A tryptophan, set in a loop rich in glycine and proline, was the most distinctive residue of the site studied here. The target was a DUF4279 domain-containing protein from Streptomyces, possibly just one domain of it, and the site spanned several strands and their neighbouring loops. The binder was a nanobody. All structures and outcomes below were computed by a model, and none was measured.

Target sequence: MNQQARPGESWTLTDVTLLIQKPDLDPEDVTRRLDIQPSAVRNPGVDRWGPPGETSGQWRLQCDERTTRTFSEQLHFILAAAEGRTSVLQSLNAEGCEISIVIGGYAANDSQLSLTAAELIRLARLDIPLTLTPSLSER

Starting nanobody: EVQLVESGGGLVQAGGSLRLSCAASGSSFRLSILGWYRQAPGKQRVVVASINPLGSTTYSNSVKGRFTISRDNAKNTVYLQMNSLKPEDTAVYYCWLNDFIGFSYWGQGTQVTVSS

Folding the sequences together gives this model.
């Protein structure tokens, strides 16, 4: 049977992020060890408006923020970066870093996010948790 | 690396107008909820207005109809147009960014003083 799926409404404004976090993370060390310039970092410390000592350090890699790429292109960029650095990522994880691939976007009614079998196999081989953080249209 | 820089505060007479701007550096601006909070002397910080990535806005009751929040994703900038200002609007106004993972970032604040 020929699958003639009507192009459905996808999640909009998608983002795929490799996130590395730890309470005492040194983002410069992560940058050196991965040999990847991050898109954003957060040094550990006190959130000005949050509880003392609760802010974990973060290291994030995302696609170029100035270019709107498709979800698939964003995912493939992150997968390629992680696949090239699996031993470093495993070492960081063993040292207490929480490492995840985070997929976000706006999930309007009847919208969907689709992953191919090939993409799922690549994700599974990385052995990195996948986190989905959909946002709904809210006021 | 994520930084928020406010500008546009100052002293203004009651009934006047000010326009606040907040320039963000870092990724994920287009997927972030942007907003403005304010803190009057001796009071808790409270929300004034927010705007989501799709352009939907929310306002506190005290500013509805007088303030307008907007965003320019190409310039990574969020704005607060403040009209019909009252002495009760006197506060430090903080730019706020909440990214799609749920983490918040704050600017240093800009003082708005409304004299009667």
């Amino acid at each position: 049977m020929n699958q003639q799926a009507r192009p459905g409404e996808s999640w909009t404004l998608t983002d795929v992020t490799l996130l590395i976090q730890k309470p005492d993370l040194d983002p410069e060390d992560v940058t050196r060890r991965l040999d990847i310039q991050p898109s954003a970092v957060r040094n550990p410390g006190v959130d000005r408006w949050g509880p003392p000592g609760e802010t974990s350090g973060q290291w994030r890699l995302q696609c170029d923020e100035r270019t709107t790429r498709t979800f698939s292109e964003q995912l493939h960029f992150i997968l390629a970066a992680a696949e090239g650095r699996t031993s470093v990522l495993q070492s960081l994880n063993a040292e207490g870093c929480e490492i995840s691939i985070v997929i976000g976007g706006y999930a309007a009614n009847d919208s969907q996010l689709s992953l191919t079998a090939a993409e799922l196999i690549r994700l599974a081989r990385l052995d990195i948790p996948l986190t989905l953080t959909p946002s709904l249209s809210e006021r | 690396e994520v930084q928020l820089v406010e500008s546009g505060g100052g002293l203004v007479q009651a009934g006047g107008s000010l326009r606040l701007s907040c320039a963000a550096s870092g990724s994920s601006f287009r997927l972030s909820i942007l907003g403005w909070y304010r803190q009057a002397p001796g009071k808790q910080r409270v929300v004034v207005a927010s705007i989501n990535p799709l352009g939907s806005t929310t306002y506190s009751n005290s500013v509805k109809g007088r303030f307008t929040i907007s965003r320019d994703n190409a310039k990574n900038t969020v704005y607060l147009q403040m009209n019909s200002l009252k002495p009760e609007d006197t506060a430090v106004y903080y730019c706020w960014l909440n990214d799609f993972i749920g983490f918040s970032y704050w600017g240093q604040g800009t003082q708005v003083t409304v004299s009667s």

Residues are numbered sequentially along each chain, without an antibody numbering scheme. Every replacement was made in the binder, on the current lead. At first that was the starting nanobody, which the model could not place reliably on the target.

The first variant combined G26H in CDR1 with P53R in CDR2, and it was inferior by the score. Both replacements put larger, polar side chains where glycine and proline may have shaped the loops. Neither design had a dependable pose, so no contact could explain the decline.

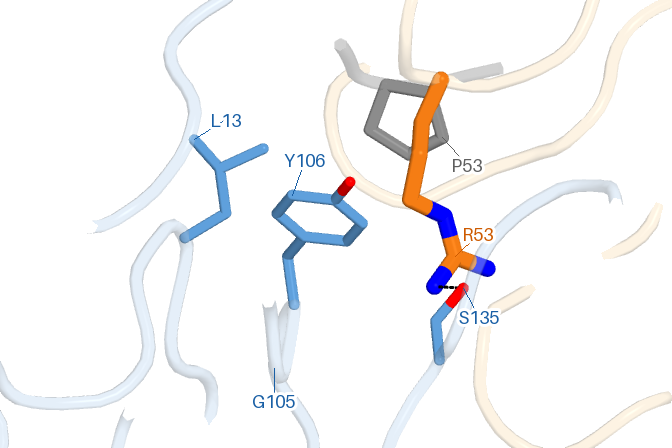
P53R near target L13, G105 and Y106, with the old side chain in gray, the new one in orange and target residues in blue. In every panel, a dashed line is a polar contact in that particular model; only those that persist from model to model count as bonds in the text.

L31P in CDR1, together with F100L in CDR3, was predicted to be damaging. Proline restricts the backbone, and leucine gives up an aromatic ring, but the binder's placement remained uncertain and neither could be blamed individually.

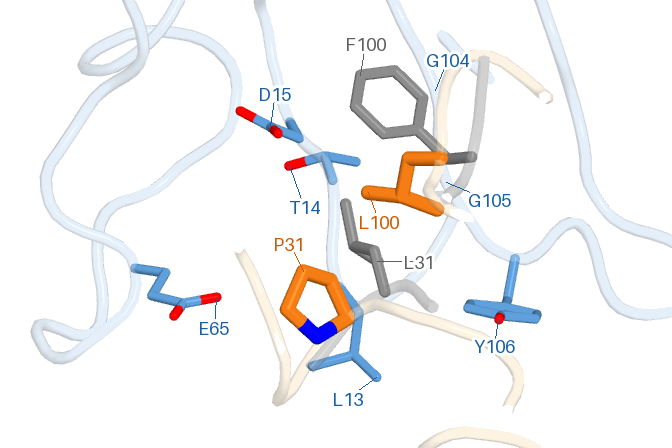
L31P and F100L with target L13, T14, D15 and G104.

Pairing I33L in CDR1 with T58P in CDR2 left the score essentially unchanged. One replacement moved a hydrophobic branch and the other stiffened the backbone. Still no convincing pose emerged, and the starting design stayed the current lead.

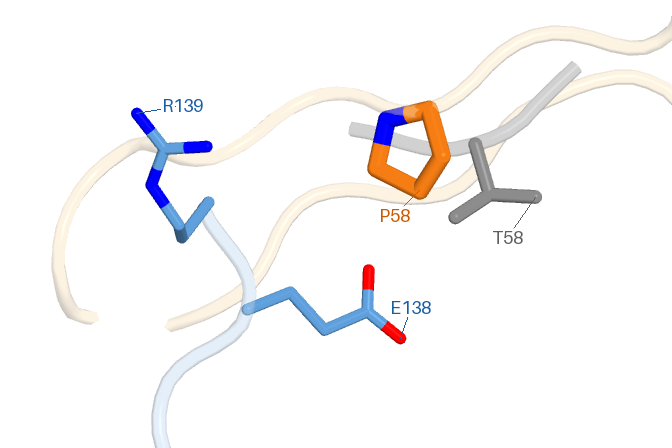
T58P near target E138 and R139.

With L31I in CDR1 and P53V in CDR2, the modelled interface deteriorated. Both new residues branch close to the backbone, which can constrain a loop, but there were again no trustworthy contacts against which to test that idea.

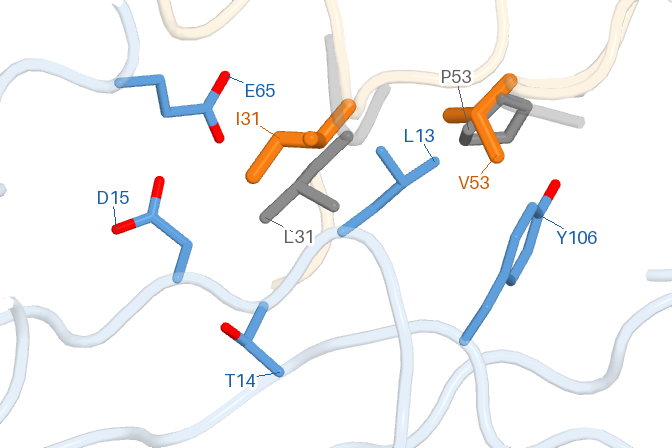
L31I and P53V with target L13, T14, D15 and Y106.

F100Y, in CDR3, was predicted to be advantageous. The model now settled on a pose, in which binder Y100 lay against target D15 and G104, hydrogen-bonded to target T17 and made a backbone hydrogen bond with target T133. Tyrosine differs from phenylalanine only by a hydroxyl. That group probably gave the ring a specific anchor among polar strand residues, while the glycine, having no side chain, left room for it. This variant became the current lead.

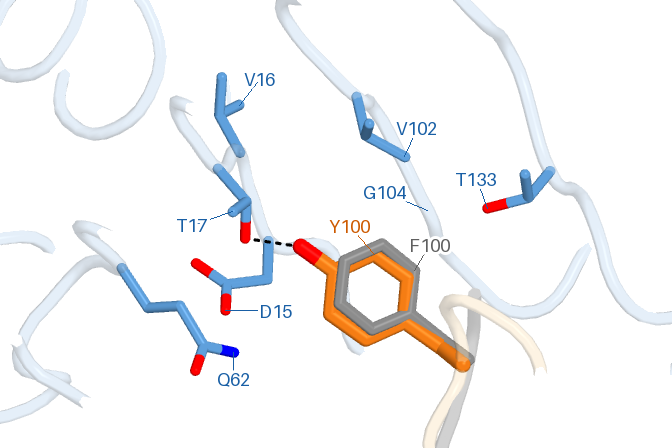
F100Y among target D15, T17, G104 and T133.

The CDR2 replacement L54I was tolerated, with no real movement in the score. Leucine had rested on target L13, Y106 and S137, and isoleucine kept the tyrosine and serine. Elsewhere, binder Y100 gained packing on target V102, binder E1 lost its hydrogen bond to target N43, and binder P53 left target Y106. These shifts apparently balanced or mattered little, and L54 was kept.

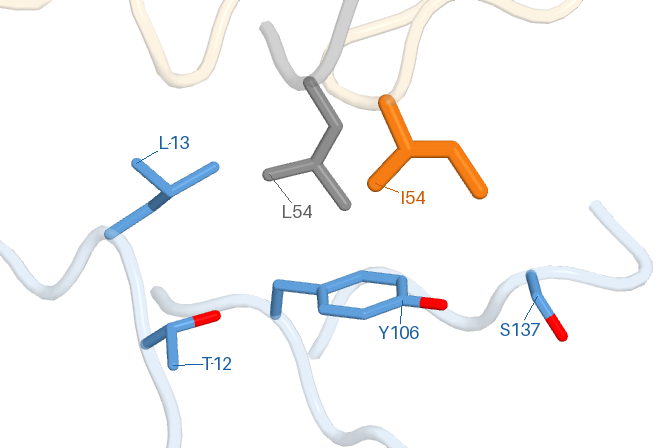
L54I beside target L13, Y106 and S137.

A variant carrying N52D in CDR2 and Y100L in CDR3 was far inferior by the score. Binder N52 had only grazed target Y106, whereas binder Y100 had both packed and hydrogen-bonded across the strands. After the change, the model could no longer place the nanobody with confidence. Losing the ring and its hydroxyl was the likelier cause, given what F100Y had done, although the new negative charge at 52 could have contributed.

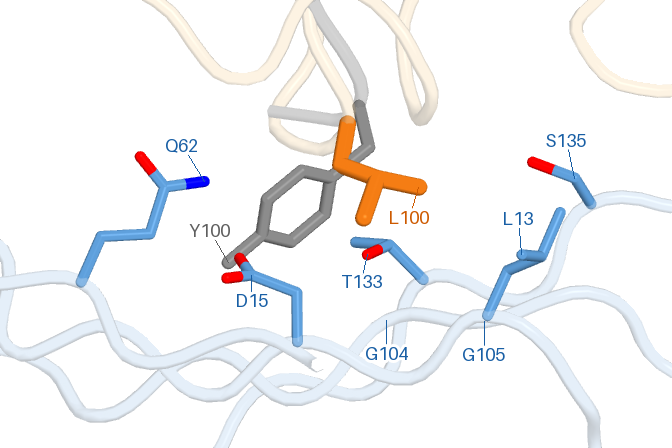
Y100L with target D15, G104 and T133.

When S56Q in CDR2 was combined with F103L in CDR3, the modelled interface deteriorated sharply. Binder S56 had been at the fringe, just reaching target R139, while binder F103 had leaned on target R42 and Q58. The variant had no reliable pose. Leucine may have been a poor partner for those polar side chains, but its effect could not be separated from that of the longer glutamine.

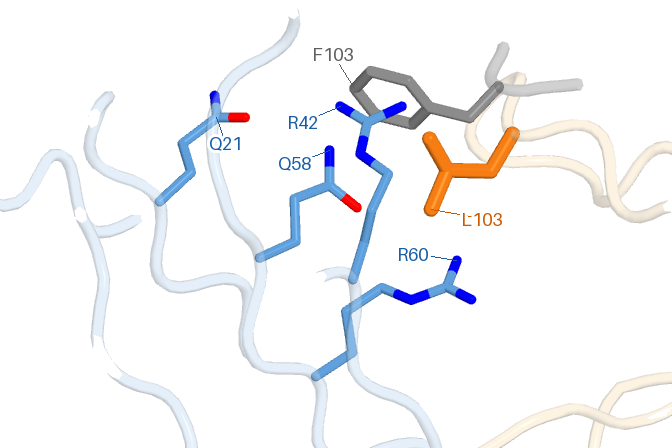
F103L near target R42, Q58 and R60.

F103H on its own was predicted to be damaging. Histidine preserved the phenylalanine's packing on target R42 and Q58 and even added a hydrogen bond to the glutamine, so the contacts did not account for the result. An extra hydrogen bond need not be a net gain, because polar groups give up interactions with water to form it.

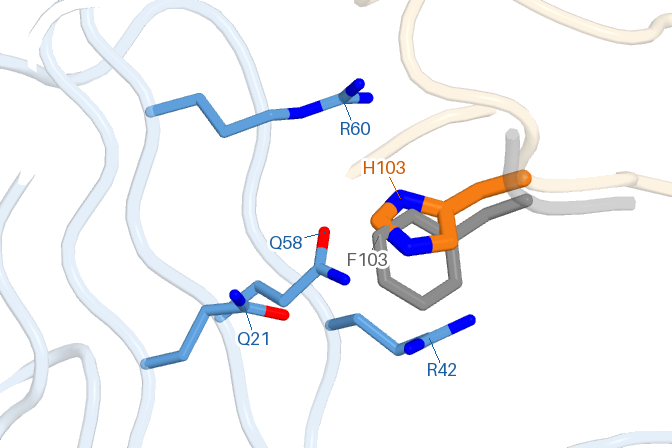
F103H beside target R42, Q58 and R60.

Next came R30S in CDR1 with P53V in CDR2, a pair predicted to be severely damaging. Binder R30 had packed against target E65 and formed a salt bridge with it, and binder P53 had sat on target Y106. With both replaced, the pose became uncertain. Serine has neither the reach nor the charge to maintain that bridge, which offered one explanation. However, P53V had also been part of an earlier inferior variant and might have shared the responsibility.

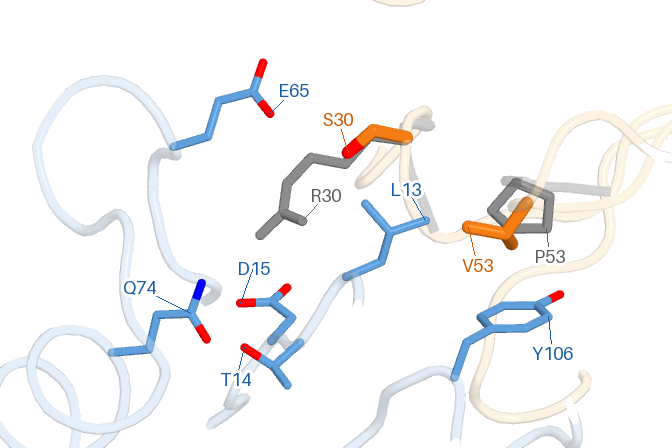
R30S and P53V, with the variant laid onto the earlier design's pose, near target E65 and Y106.

Two CDR3 replacements, F103S and Y105W, together proved superior by the score. At binder position 103, packing on target R42 and Q58 gave way to hydrogen bonds with target Q58 and R60. Binder Y105 had merely brushed those residues, whereas W105 packed on target R42, where a broad indole ring would suit the flat, charged end of an arginine.

Nearby, binder Y100 and I101 gained packing on target V102, and the isoleucine also met target R60, although binder E1 lost its hydrogen bond to target N43. A smaller residue at 103 may have let the loop settle closer while tryptophan took over the arginine contact. Neither replacement was tested alone, and both went forward in the current lead.

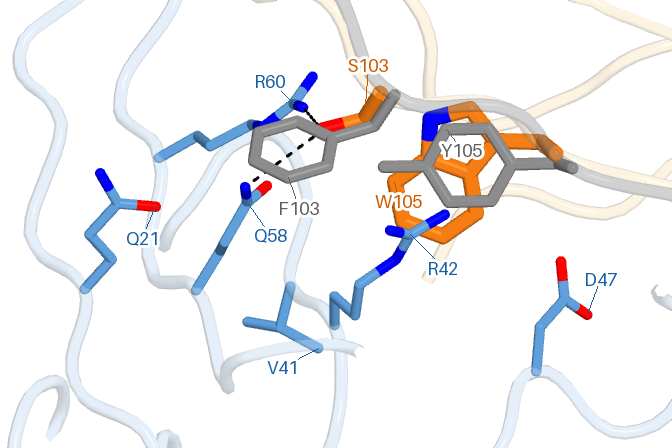
F103S and Y105W with target R42, Q58 and R60.

L54T, in CDR2, made no appreciable difference to the score. Threonine packed on target Y106 as leucine had, while binder P53 lost its contact with that tyrosine. As with isoleucine, the exact side chain at 54 seemed to matter little, and the current lead retained leucine.

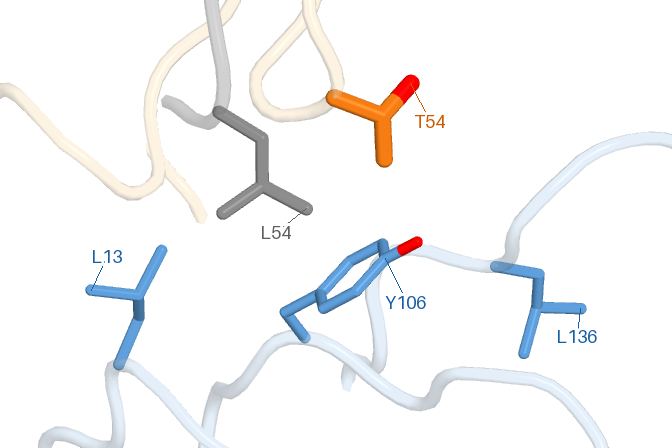
L54T near target L13 and Y106.

The CDR3 replacement S103D was likewise predicted to be tolerated, without gain. Serine had hydrogen-bonded to target Q58 and R60. Aspartate kept a bond to the glutamine, packed on target R42 and formed salt bridges with both arginines. The charges were complementary, but the cost of stripping water from them may have cancelled the benefit. Serine stayed.

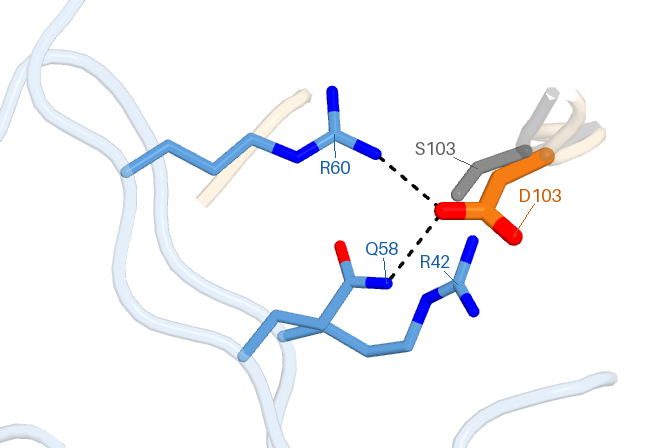
S103D with target R42, Q58 and R60.

With S28R in CDR1 and N98H in CDR3, the modelled interface improved. Binder S28 had offered a hydrogen bond to target D15. Arginine reached further, packing along target D15, Q62 and E65, forming salt bridges with both acids and hydrogen-bonding to the backbone of target C63. Binder position 98 had no persistent target contact before or after. The contacts therefore pointed to the arginine, though an indirect effect of histidine remained possible. Both replacements entered the current lead.

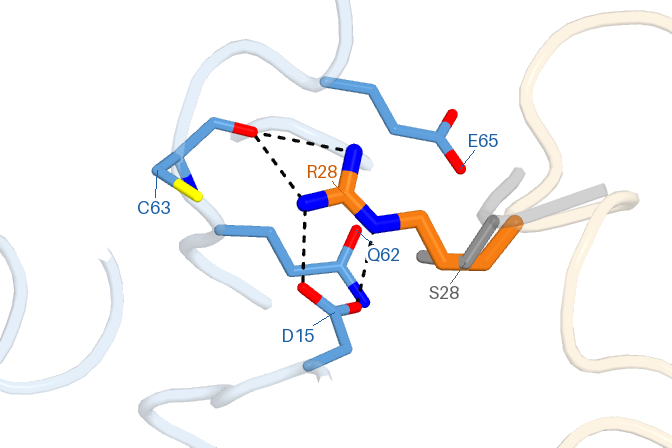
S28R among target D15, Q62, C63 and E65.

R28T, in CDR1, was inferior by the score. Threonine only skimmed target R60 and Q62, and the arginine's salt bridges and backbone hydrogen bond were gone. New packing of binder Y100 on target I103 did not make up the loss. Because binder H98 was present in both designs, this comparison isolated position 28 and supported the value of a long, positive side chain there.

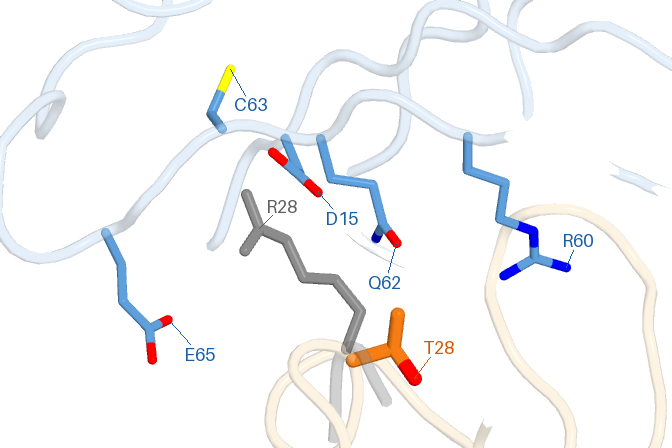
R28T with target D15, R60, Q62 and E65.

The best design overall carried S28R, N98H, F100Y, F103S and Y105W. It was far superior to the start by the score, although confidence in its predicted interface was only moderate.

Final nanobody: EVQLVESGGGLVQAGGSLRLSCAASGSRFRLSILGWYRQAPGKQRVVVASINPLGSTTYSNSVKGRFTISRDNAKNTVYLQMNSLKPEDTAVYYCWLHDYIGSSWWGQGTQVTVSS

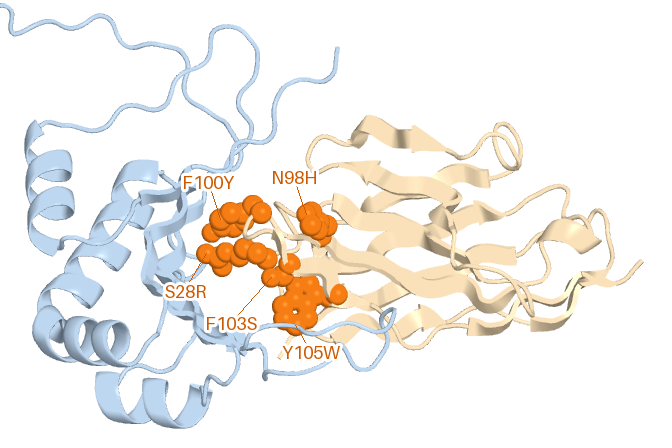
The whole final complex, with the target in pale blue, the binder in pale orange and the side chains that differ from the start as orange spheres.

Taken together, the predictions favored a tyrosine at binder position 100, packing on target D15, V102 and G104 and hydrogen-bonding to D15 and T17, beside a hydrophobic binder I101 lying across target T17, L19, R60 and V102. They favored long, positive side chains facing the acidic target D15 and E65, as supplied by binder R28 and, on less direct evidence, R30. Toward target R42, Q58 and R60, they favored a small polar residue at binder 103, either serine or aspartate, combined with tryptophan at 105. Binder D99 added a salt bridge to target R60, and binder L31 covered target L13 through D15. The target's tryptophan loop, W49 through P51, was met by binder framework residues R45, W106 and Q108, whose importance went untested.

Binder position 54 accepted leucine, isoleucine or threonine about equally. The predictions argued against threonine at 28 and histidine at 103. More tentatively, since these changes came only in pairs, they also argued against leucine at 100 or 103, serine at 30, and replacing P53 or L31.